# Nanobody swaps against a phage gp6-like head-tail connector protein

## Target, site and starting nanobody

The target is a phage gp6-like head-tail connector protein from Eubacteriales, possibly one domain of a longer chain. Proteins of this family help join a phage's DNA-filled head to its tail.

Target sequence: MRTIKELEDLLDWTNNEEYQDLMRRKRIYLSAPDIDTYTELQALALAIYSDAKFAFSCNDITLEELHSVQEHILSGLWRYHE

The site lies on helices and mixes two kinds of surface. Leu46, Tyr49, Leu74, Leu77 and Trp78 offer greasy and aromatic area, while Glu18 and Asp51 carry negative charge and Lys53 carries positive charge.

The binder is a nanobody, numbered here sequentially along its chain.

Starting sequence: EVQLVESGGGLVQPGGSLRLSCTTSTSLFSLMVMGWYRQAPGKQRELVASIITETNTKYADSMKGRFTISRDNARNTVFLEMNNLTTEDTAVYYCNALGIGREGRIEEYWGQGTQVTVSS

A model of the two together, with the target as the first chain:
């Protein structure tokens, strides 16, 4: 199973502006959570996940790798702080 | 529970066109990634097209620009416009949806499928 860094390279996410925006804003969100930012990050995360899902459907990554990417991009976003 | 209902399939002559629709019951439609898959007899289900936003779409290489996916968030509907159909396009076409559930997990939903038959 490839590492997250190897998968980022395979999926060309280092050059993906949406992915970079997601990771930057997620870091900010985790330090100061709010509902509006959470909702925006979920939409970005789903868009990025669908990119990986497309690669999986094309047999470019494995199911285990898709689950690994899912955890990577969604970790912390399921914890909505009221 | 999210339910997806496809429509618009049927019999069409080679060179013809069809427009498939998929309507969902959820008010969360605008947050979902929608897609179309197809399965021909004796073959595996394959991706046709995926749509993230009204302007962010992806197509399988084999569709050759003959198919167009679009969405109408006000009507909770995704469309697949199929042009220049050939007998090789004969299949059951399935609507697919990806969303994020309350616990932050990706959830995937499938419709029951609609038959498209291309025959002279």
């Amino acid at each position: 199973m490839r590492t997250i860094k190897e998968l980022e390279d395979l999926l060309d996410w280092t050059n993906n502006e949406e992915y970079q925006d997601l990771m930057r804003r997620k870091r900010i969100y985790l330090s100061a959570p709010d509902i509006d930012t959470y909702t925006e990050l979920q939409a970005l995360a789903l868009a990025i996940y669908s990119d990986a899902k497309f690669a999986f459907s094309c047999n470019d990554i494995t199911l285990e790798e898709l689950h690994s990417v899912q955890e990577h991009i969604l970790s912390g976003l399921w914890r909505y702080h009221e | 529970e999210v339910q997806l209902v496809e429509s618009g399939g049927g019999l069409v002559q080679p060179g013809g066109s069809l427009r498939l629709s998929c309507t969902t019951s959820t008010s969360l439609f605008s947050l979902m990634v929608m897609g179309w898959y197809r399965q021909a007899p004796g073959k595996q289900r394959e991706l046709v097209a995926s749509i993230i936003t009204e302007t962010n779409t992806k197509y399988a290489d084999s569709m050759k620009g003959r198919f167009t996916i679009s969405r109408d968030n006000a009507r909770n509907t995704v469309f697949l416009e199929m042009n220049n159909l050939t007998t090789e396009d004969t299949a059951v076409y399935y609507c697919n949806a990806l969303g994020i559930g309350r616990e932050g997990r990706i959830e995937e939903y499938w419709g029951q499928g609609t038959q498209v038959t291309v025959s002279s």

In the starting model, the binder's Val33, Ile52, Leu98, Ile100 and Ile106 cover the greasy surface. Its Lys58 forms a salt bridge with the target's Asp51, and its Glu108 forms one with the target's Lys53. Framework residues Tyr37 and Leu47 add contacts near Lys53, Phe54 and Ser57.

Structures and outcomes alike are computed; no binding has been measured. Each round compares a variant with the template, the best design so far.

## Round 1: I100L, E103G, E108D

Three CDR3 swaps come together. In the template, Ile100 packs against the target's Gln42 and Leu46, Glu103 only grazes Trp78, and Glu108 pairs with Lys53. The combination is predicted to be deleterious, and the template stays. The variant's placement is too uncertain to read new contacts. Asp108 keeps the negative charge on a shorter side chain, which may serve Lys53 less well, but the trio cannot be separated.

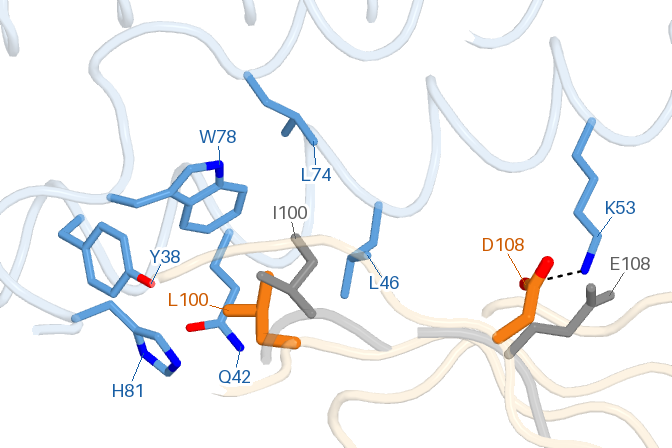
I100L and E108D near the target's Gln42, Leu46, Lys53 and Trp78, with the old side chains gray, the new ones orange and the target's residues blue. The close-ups each come from a single predicted structure, whose polar contacts are dashed; the discussion ignores those that don't recur across predictions.

## Round 2: K58L, L98V

Lys58, in CDR2, forms a salt bridge with the target's Asp51 and lies against Phe54. Leu98, in CDR3, packs on Tyr49 and Ser50. With both swapped, predicted affinity falls and the template is kept. No reliable pose shows where the new side chains settle. Leucine cannot answer the charge of Asp51, a plausible cost, though the smaller Val98 may contribute too.

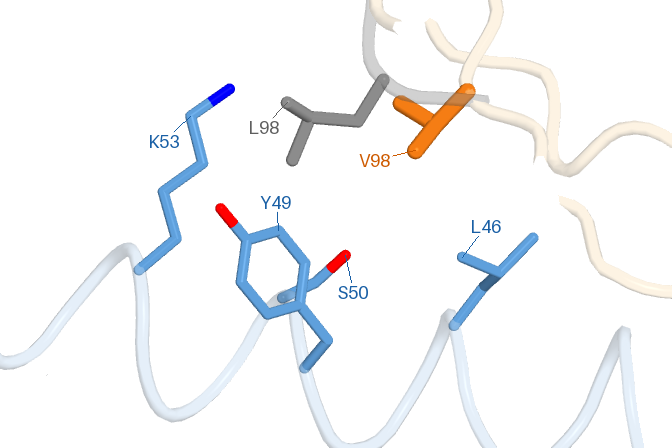
L98V beside the target's Leu46, Tyr49, Ser50 and Lys53.

## Round 3: K58R, L98D

The same two positions change again, now to arginine and aspartate, starting from the same Lys58 and Leu98 contacts. This pair is predicted to be neutral, so the template does not change. Arg58 keeps both the salt bridge with the target's Asp51 and the packing on Phe54. Asp98 gives up its greasy contacts for a salt bridge with Lys53, and the binder's Asn96 gains a hydrogen bond to Lys53 while Tyr37 loses one. The likely reading is that gains and losses roughly cancel.

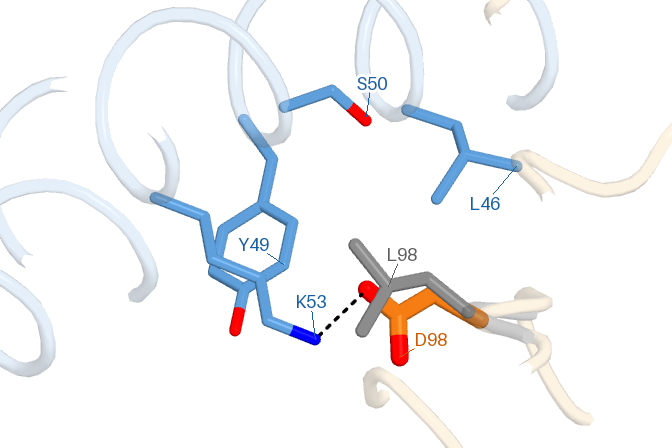
L98D beside the target's Leu46, Tyr49, Ser50 and Lys53.

## Round 4: M32F, Y59G

Met32, in CDR1, has no steady contact with the target, and Tyr59, in CDR2, only brushes Phe54. The pair is predicted to be deleterious and is not carried forward. The model gives no dependable view of either Phe32 or Gly59. Such slight starting contacts do not explain the loss.

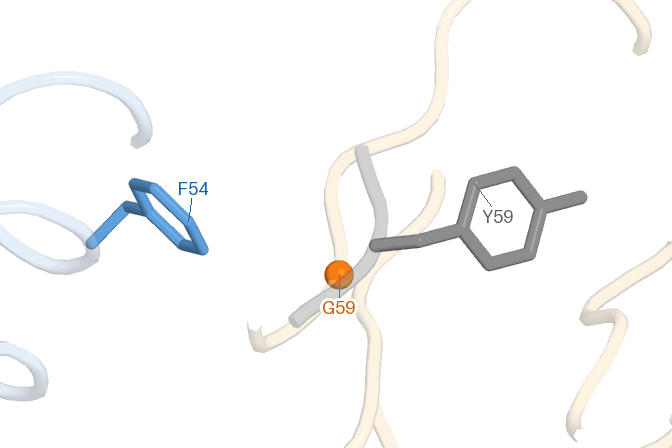
Y59G beside the target's Phe54.

## Round 5: K58R, I100L

Lys58 again holds the target's Asp51 and Phe54, and Ile100 packs on Gln42 and Leu46. Swapping both is predicted to be neutral, leaving the template in place. Arg58 repeats the contacts of Lys58, while Leu100 keeps those of Ile100 and adds Leu74. Both swaps preserve the character of the side chain, positive in one case and greasy in the other, which probably accounts for the small effect.

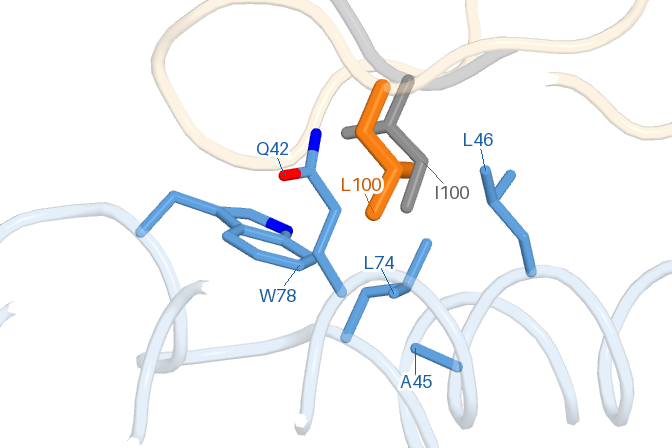
I100L among the target's Gln42, Ala45, Leu46, Leu74 and Trp78.

## Round 6: N56R, G99S

Asn56, in CDR2, just reaches the target's Glu18, and Gly99, in CDR3, lightly touches Leu46. Predicted affinity rises with this pair, which becomes the new template. Arg56 now forms a salt bridge with Glu18, while Ser99 touches Leu46 as lightly as glycine did. The new pairing of opposite charges is the likelier source of the gain, although the swaps are not tested apart.

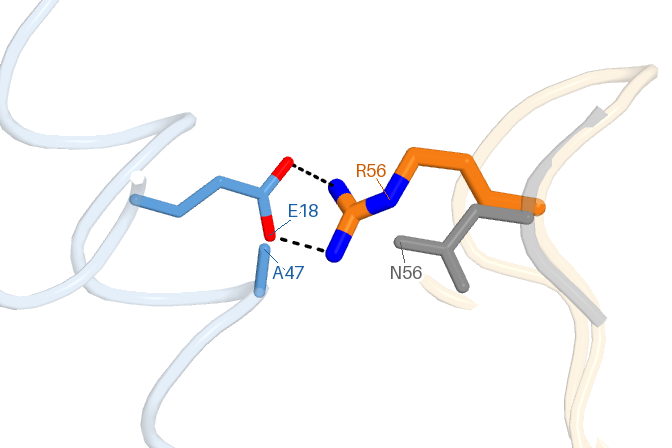
N56R beside the target's Glu18 and Ala47.

## Round 7: Y59I, L98R

Tyr59 still only brushes the target's Phe54, and Leu98 packs on Tyr49. Changing both is predicted to be strongly deleterious, and the template stands. The resulting pose is too uncertain to interpret. Arg98 would bring positive charge to a position near Lys53, so repulsion is a reasonable suspicion, but Ile59 may share the blame.

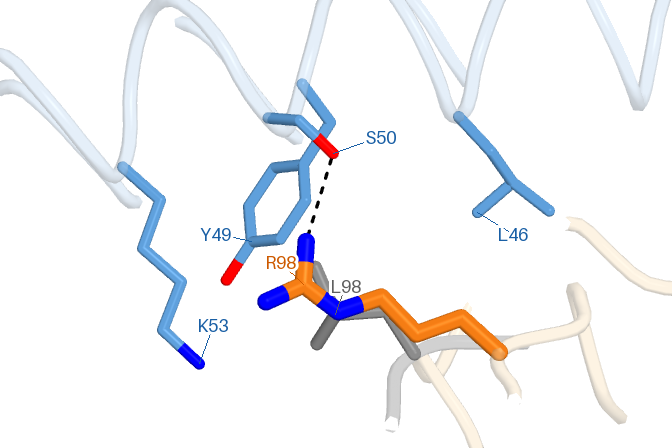
L98R beside the target's Leu46, Tyr49, Ser50 and Lys53.

## Round 8: R56Y, E103I

Arg56 holds its salt bridge with the target's Glu18, and Glu103 has a faint contact with Trp78. This pair is predicted to be deleterious, so Arg56 and Glu103 remain in the template. The new contacts cannot be read with confidence. Tyrosine has no positive charge to offer Glu18, which may explain part of the drop.

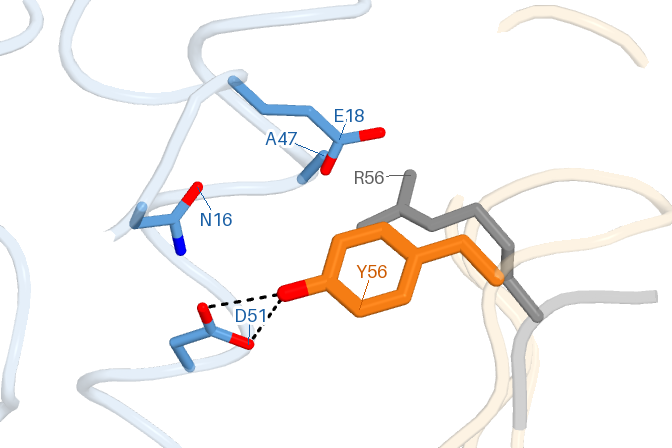
R56Y beside the target's Asn16, Glu18, Ala47 and Asp51.

## Round 9: R56I, Y59G, I106H

Arg56 pairs with the target's Glu18, Tyr59 grazes Phe54, and Ile106 in CDR3 packs on Tyr49, Gln70 and Leu74. Predicted affinity falls steeply when all three change, and none is kept. The model does not settle on a trustworthy arrangement. The swaps remove a charge from position 56 and put a polar ring at 106 in a largely greasy setting; either could hurt, and this round cannot apportion the loss.

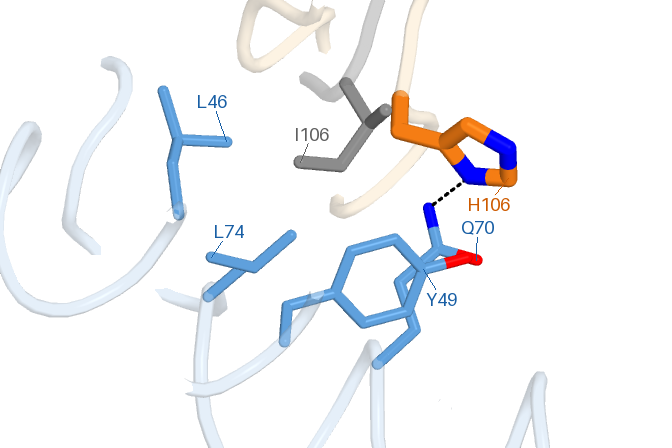
I106H beside the target's Leu46, Tyr49, Gln70 and Leu74.

## Round 10: N96V, R105F

Both residues belong to CDR3 and make only light contacts, Asn96 with the target's Lys53 and Arg105 with Trp78. The double swap is predicted to be deleterious, and the template is retained. Neither Val96 nor Phe105 finds a steady partner on the target. Losing two marginal contacts hardly explains the result.

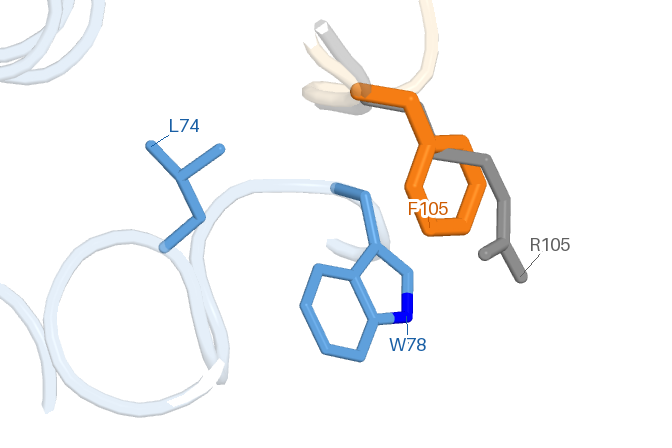
R105F beside the target's Leu74 and Trp78.

## Round 11: V33K, G104L

Val33, in CDR1, packs on the target's Leu46 and Ser50. Gly104, in CDR3, lightly touches Tyr38, Leu74 and Trp78. Together these swaps are predicted to be strongly deleterious, so the template is unchanged. No firm pose emerges. A charged lysine in place of a valine that packs on Leu46 is one likely problem, and the added bulk at 104 may be another.

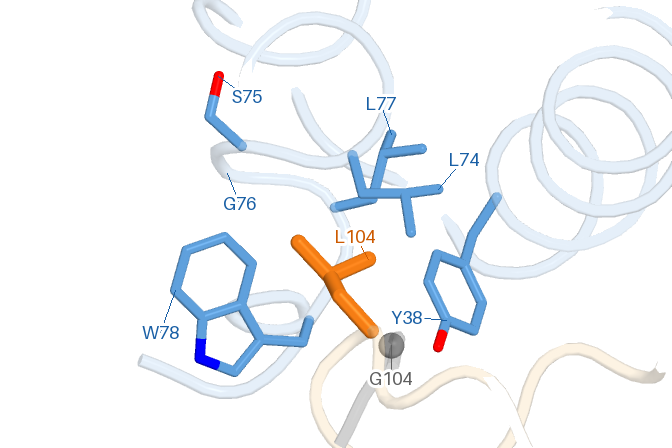
G104L, laid onto the earlier design's pose, beside the target's Tyr38, Leu74, Leu77 and Trp78.

## Round 12: I52V, R102G

Ile52, in CDR2, packs on the target's Ala47, while Arg102, in CDR3, has no steady contact. The pair is predicted to be beneficial and becomes the template. Val52 still packs on Ala47, and Gly102 still makes no steady contact. The contacts therefore do not show where the improvement comes from.

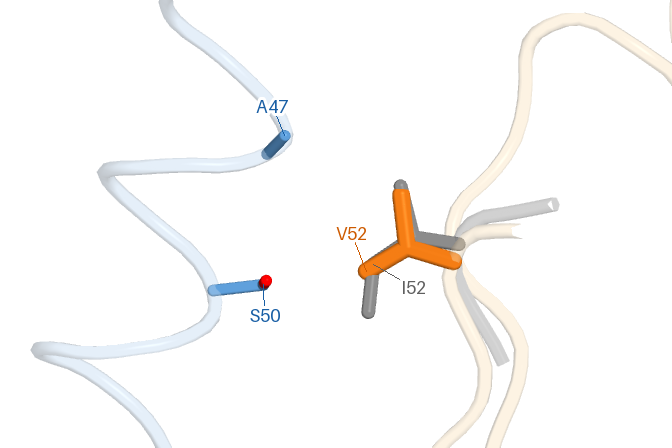
I52V beside the target's Ala47 and Ser50.

## Round 13: I100P, G101R

Ile100 packs on the target's Gln42 and Leu46, and its neighbor Gly101 lightly touches Gln42. With proline and arginine in their places, predicted affinity falls sharply, and the template holds. Pro100 keeps Gln42 but loses Leu46, and Arg101 finds no steady partner, although the binder's Ile106 gains packing on Leu46. Proline's smaller greasy surface may matter, with Arg101 an equally open suspect.

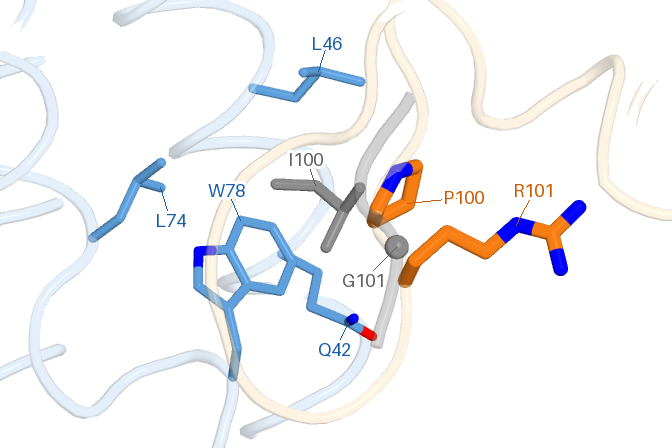
I100P and G101R beside the target's Gln42, Leu46, Leu74 and Trp78.

## Round 14: L31R, G101L, E103G

Leu31, in CDR1, lightly touches the target's Leu46, Gly101 does the same to Gln42, and Glu103 has no steady contact. The trio is predicted to be beneficial and is carried forward. Arg31 still only grazes Leu46. The backbone at Leu101 now hydrogen-bonds to Gln42, and the backbone at Gly103 to Tyr38. These added polar contacts may help, but no single swap can claim the gain.

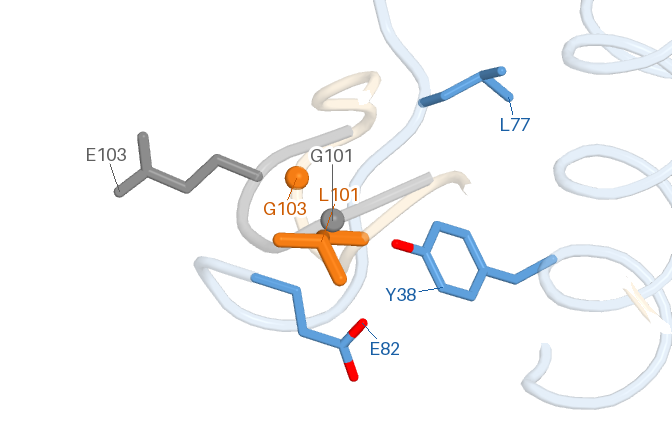
E103G and G101L beside the target's Tyr38, Leu77 and Glu82.

## Round 15: G102A, I106L

Gly102 lightly touches the target's Tyr38 and Gln42, and Ile106 packs on Tyr49, Gln70 and Leu74. Predicted affinity falls, and both original residues stay. Leu106 keeps all three partners, while Ala102 shifts to a light contact with His81. Arg56 also packs on Ala47, but the Gly103 backbone loses its hydrogen bond to Tyr38. That loss may contribute; which swap causes it is unclear.

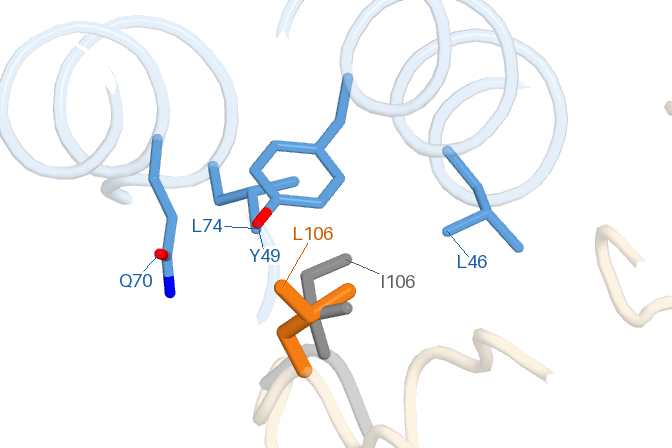
I106L beside the target's Leu46, Tyr49, Gln70 and Leu74.

## Round 16: R56Y, L101H

In the current template, Arg56 packs on the target's Glu18 and forms salt bridges with both Glu18 and Asp51. The Leu101 backbone hydrogen-bonds to Gln42. Swapping both residues is predicted to be deleterious, and the template remains. His101 preserves the backbone bond, but Tyr56 offers only a hydrogen bond to Asp51. Loss of positive charge near two acidic residues is the likely weakness.

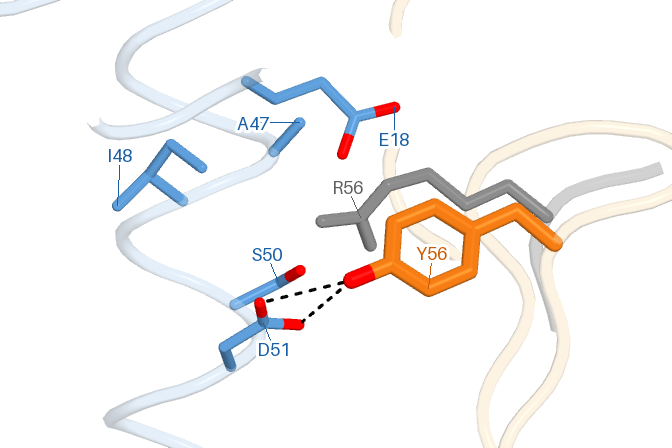
R56Y beside the target's Glu18, Ala47, Ser50 and Asp51.

## Round 17: S50A, R56K

The binder's Ser50, in CDR2, lightly touches the target's Phe54, and Arg56 again pairs with both Glu18 and Asp51. This pair, too, is predicted to be deleterious and is set aside. Ala50 makes no steady contact. Lys56 retains the salt bridge with Glu18 but not the one with Asp51, so keeping the charge does not keep every contact. That may explain the fall, with S50A as a possible partner in it.

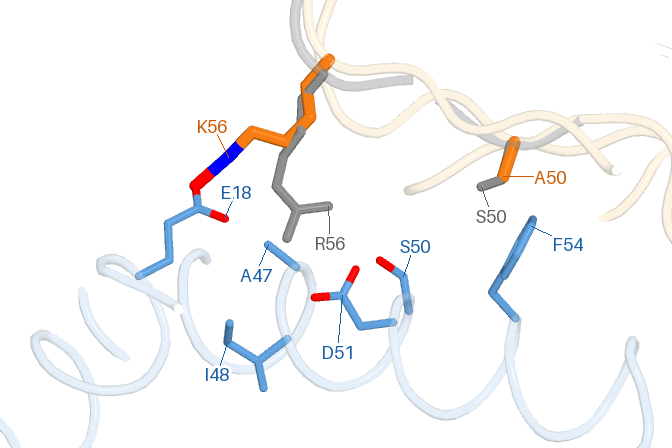
R56K and S50A beside the target's Glu18, Asp51 and Phe54.

## Round 18: I100Y, G104N

Ile100 packs on the target's Gln42 and Leu46, and Gly104 lightly touches Tyr38, Leu74 and Leu77. The two swaps are predicted to be beneficial, and they enter the template. Tyr100 now packs on Gln42, Ala45, Leu46 and Leu74, while Asn104 packs on Trp78. Elsewhere, Arg31 gains a hydrogen bond to Gln42 and Ile106 gains packing on Leu46, though the Gly103 backbone loses its bond to Tyr38. The larger aromatic side chain at 100 probably helps by covering more surface, but Asn104 may share the credit.

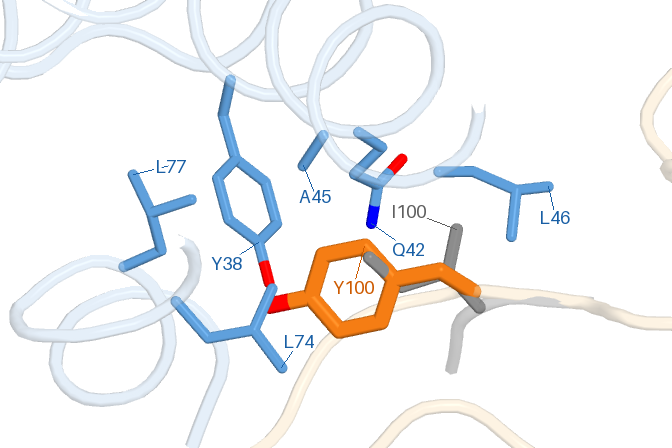
I100Y among the target's Gln42, Ala45, Leu46 and Leu74.

## The best design overall

The design from round 18 is the best of the series, with a large predicted improvement over the starting nanobody and a confidently modelled interface.

Final sequence: EVQLVESGGGLVQPGGSLRLSCTTSTSLFSRMVMGWYRQAPGKQRELVASIVTETRTKYADSMKGRFTISRDNARNTVFLEMNNLTTEDTAVYYCNALSYLGGNRIEEYWGQGTQVTVSS

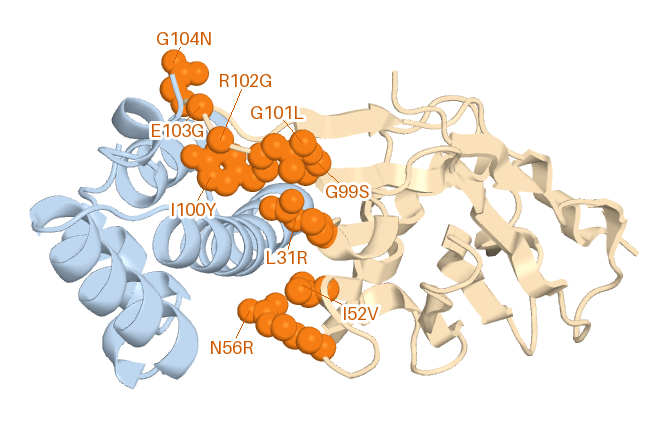
The whole final complex, with the target pale blue, the binder pale orange, and side chains that differ from the start shown as orange spheres.

## What this target wants from a binder

The predictions favor a greasy center with charges matched around it. At position 100, a broad side chain that packs on Gln42 and Leu46 suits the site: leucine is neutral alongside K58R, though it also sits in a losing trio, tyrosine appears in a beneficial pair, and proline appears in a strongly deleterious one. Positions 33 and 106 also appear to call for greasy side chains. Lysine at 33 and histidine at 106 both occur in strongly deleterious combinations, and even I106L falls in a losing pair, so Ile106 is best left alone.

The target's acidic residues favor positive charge opposite them. At position 58, lysine and arginine seem interchangeable, both pairing with Asp51. Position 56 is more particular: arginine arrives with a gain, while tyrosine, isoleucine and lysine all appear in losing combinations. Near Lys53, Glu108 supplies the matching negative charge. Leu98 is a sound choice beside it; aspartate is tolerated with K58R, whereas arginine is best avoided.

The rest of CDR3 is harder to read. Gly102, Leu101, Gly103 and Asn104 all belong to the best design, but each arrived with other swaps, so their separate value is unknown. Leucine at 104 looks risky, as do replacements of Tyr59, even though that residue barely meets the target. The safest course the predictions support is to keep the greasy core and its charge pairs intact, and to test the remaining loop swaps one at a time.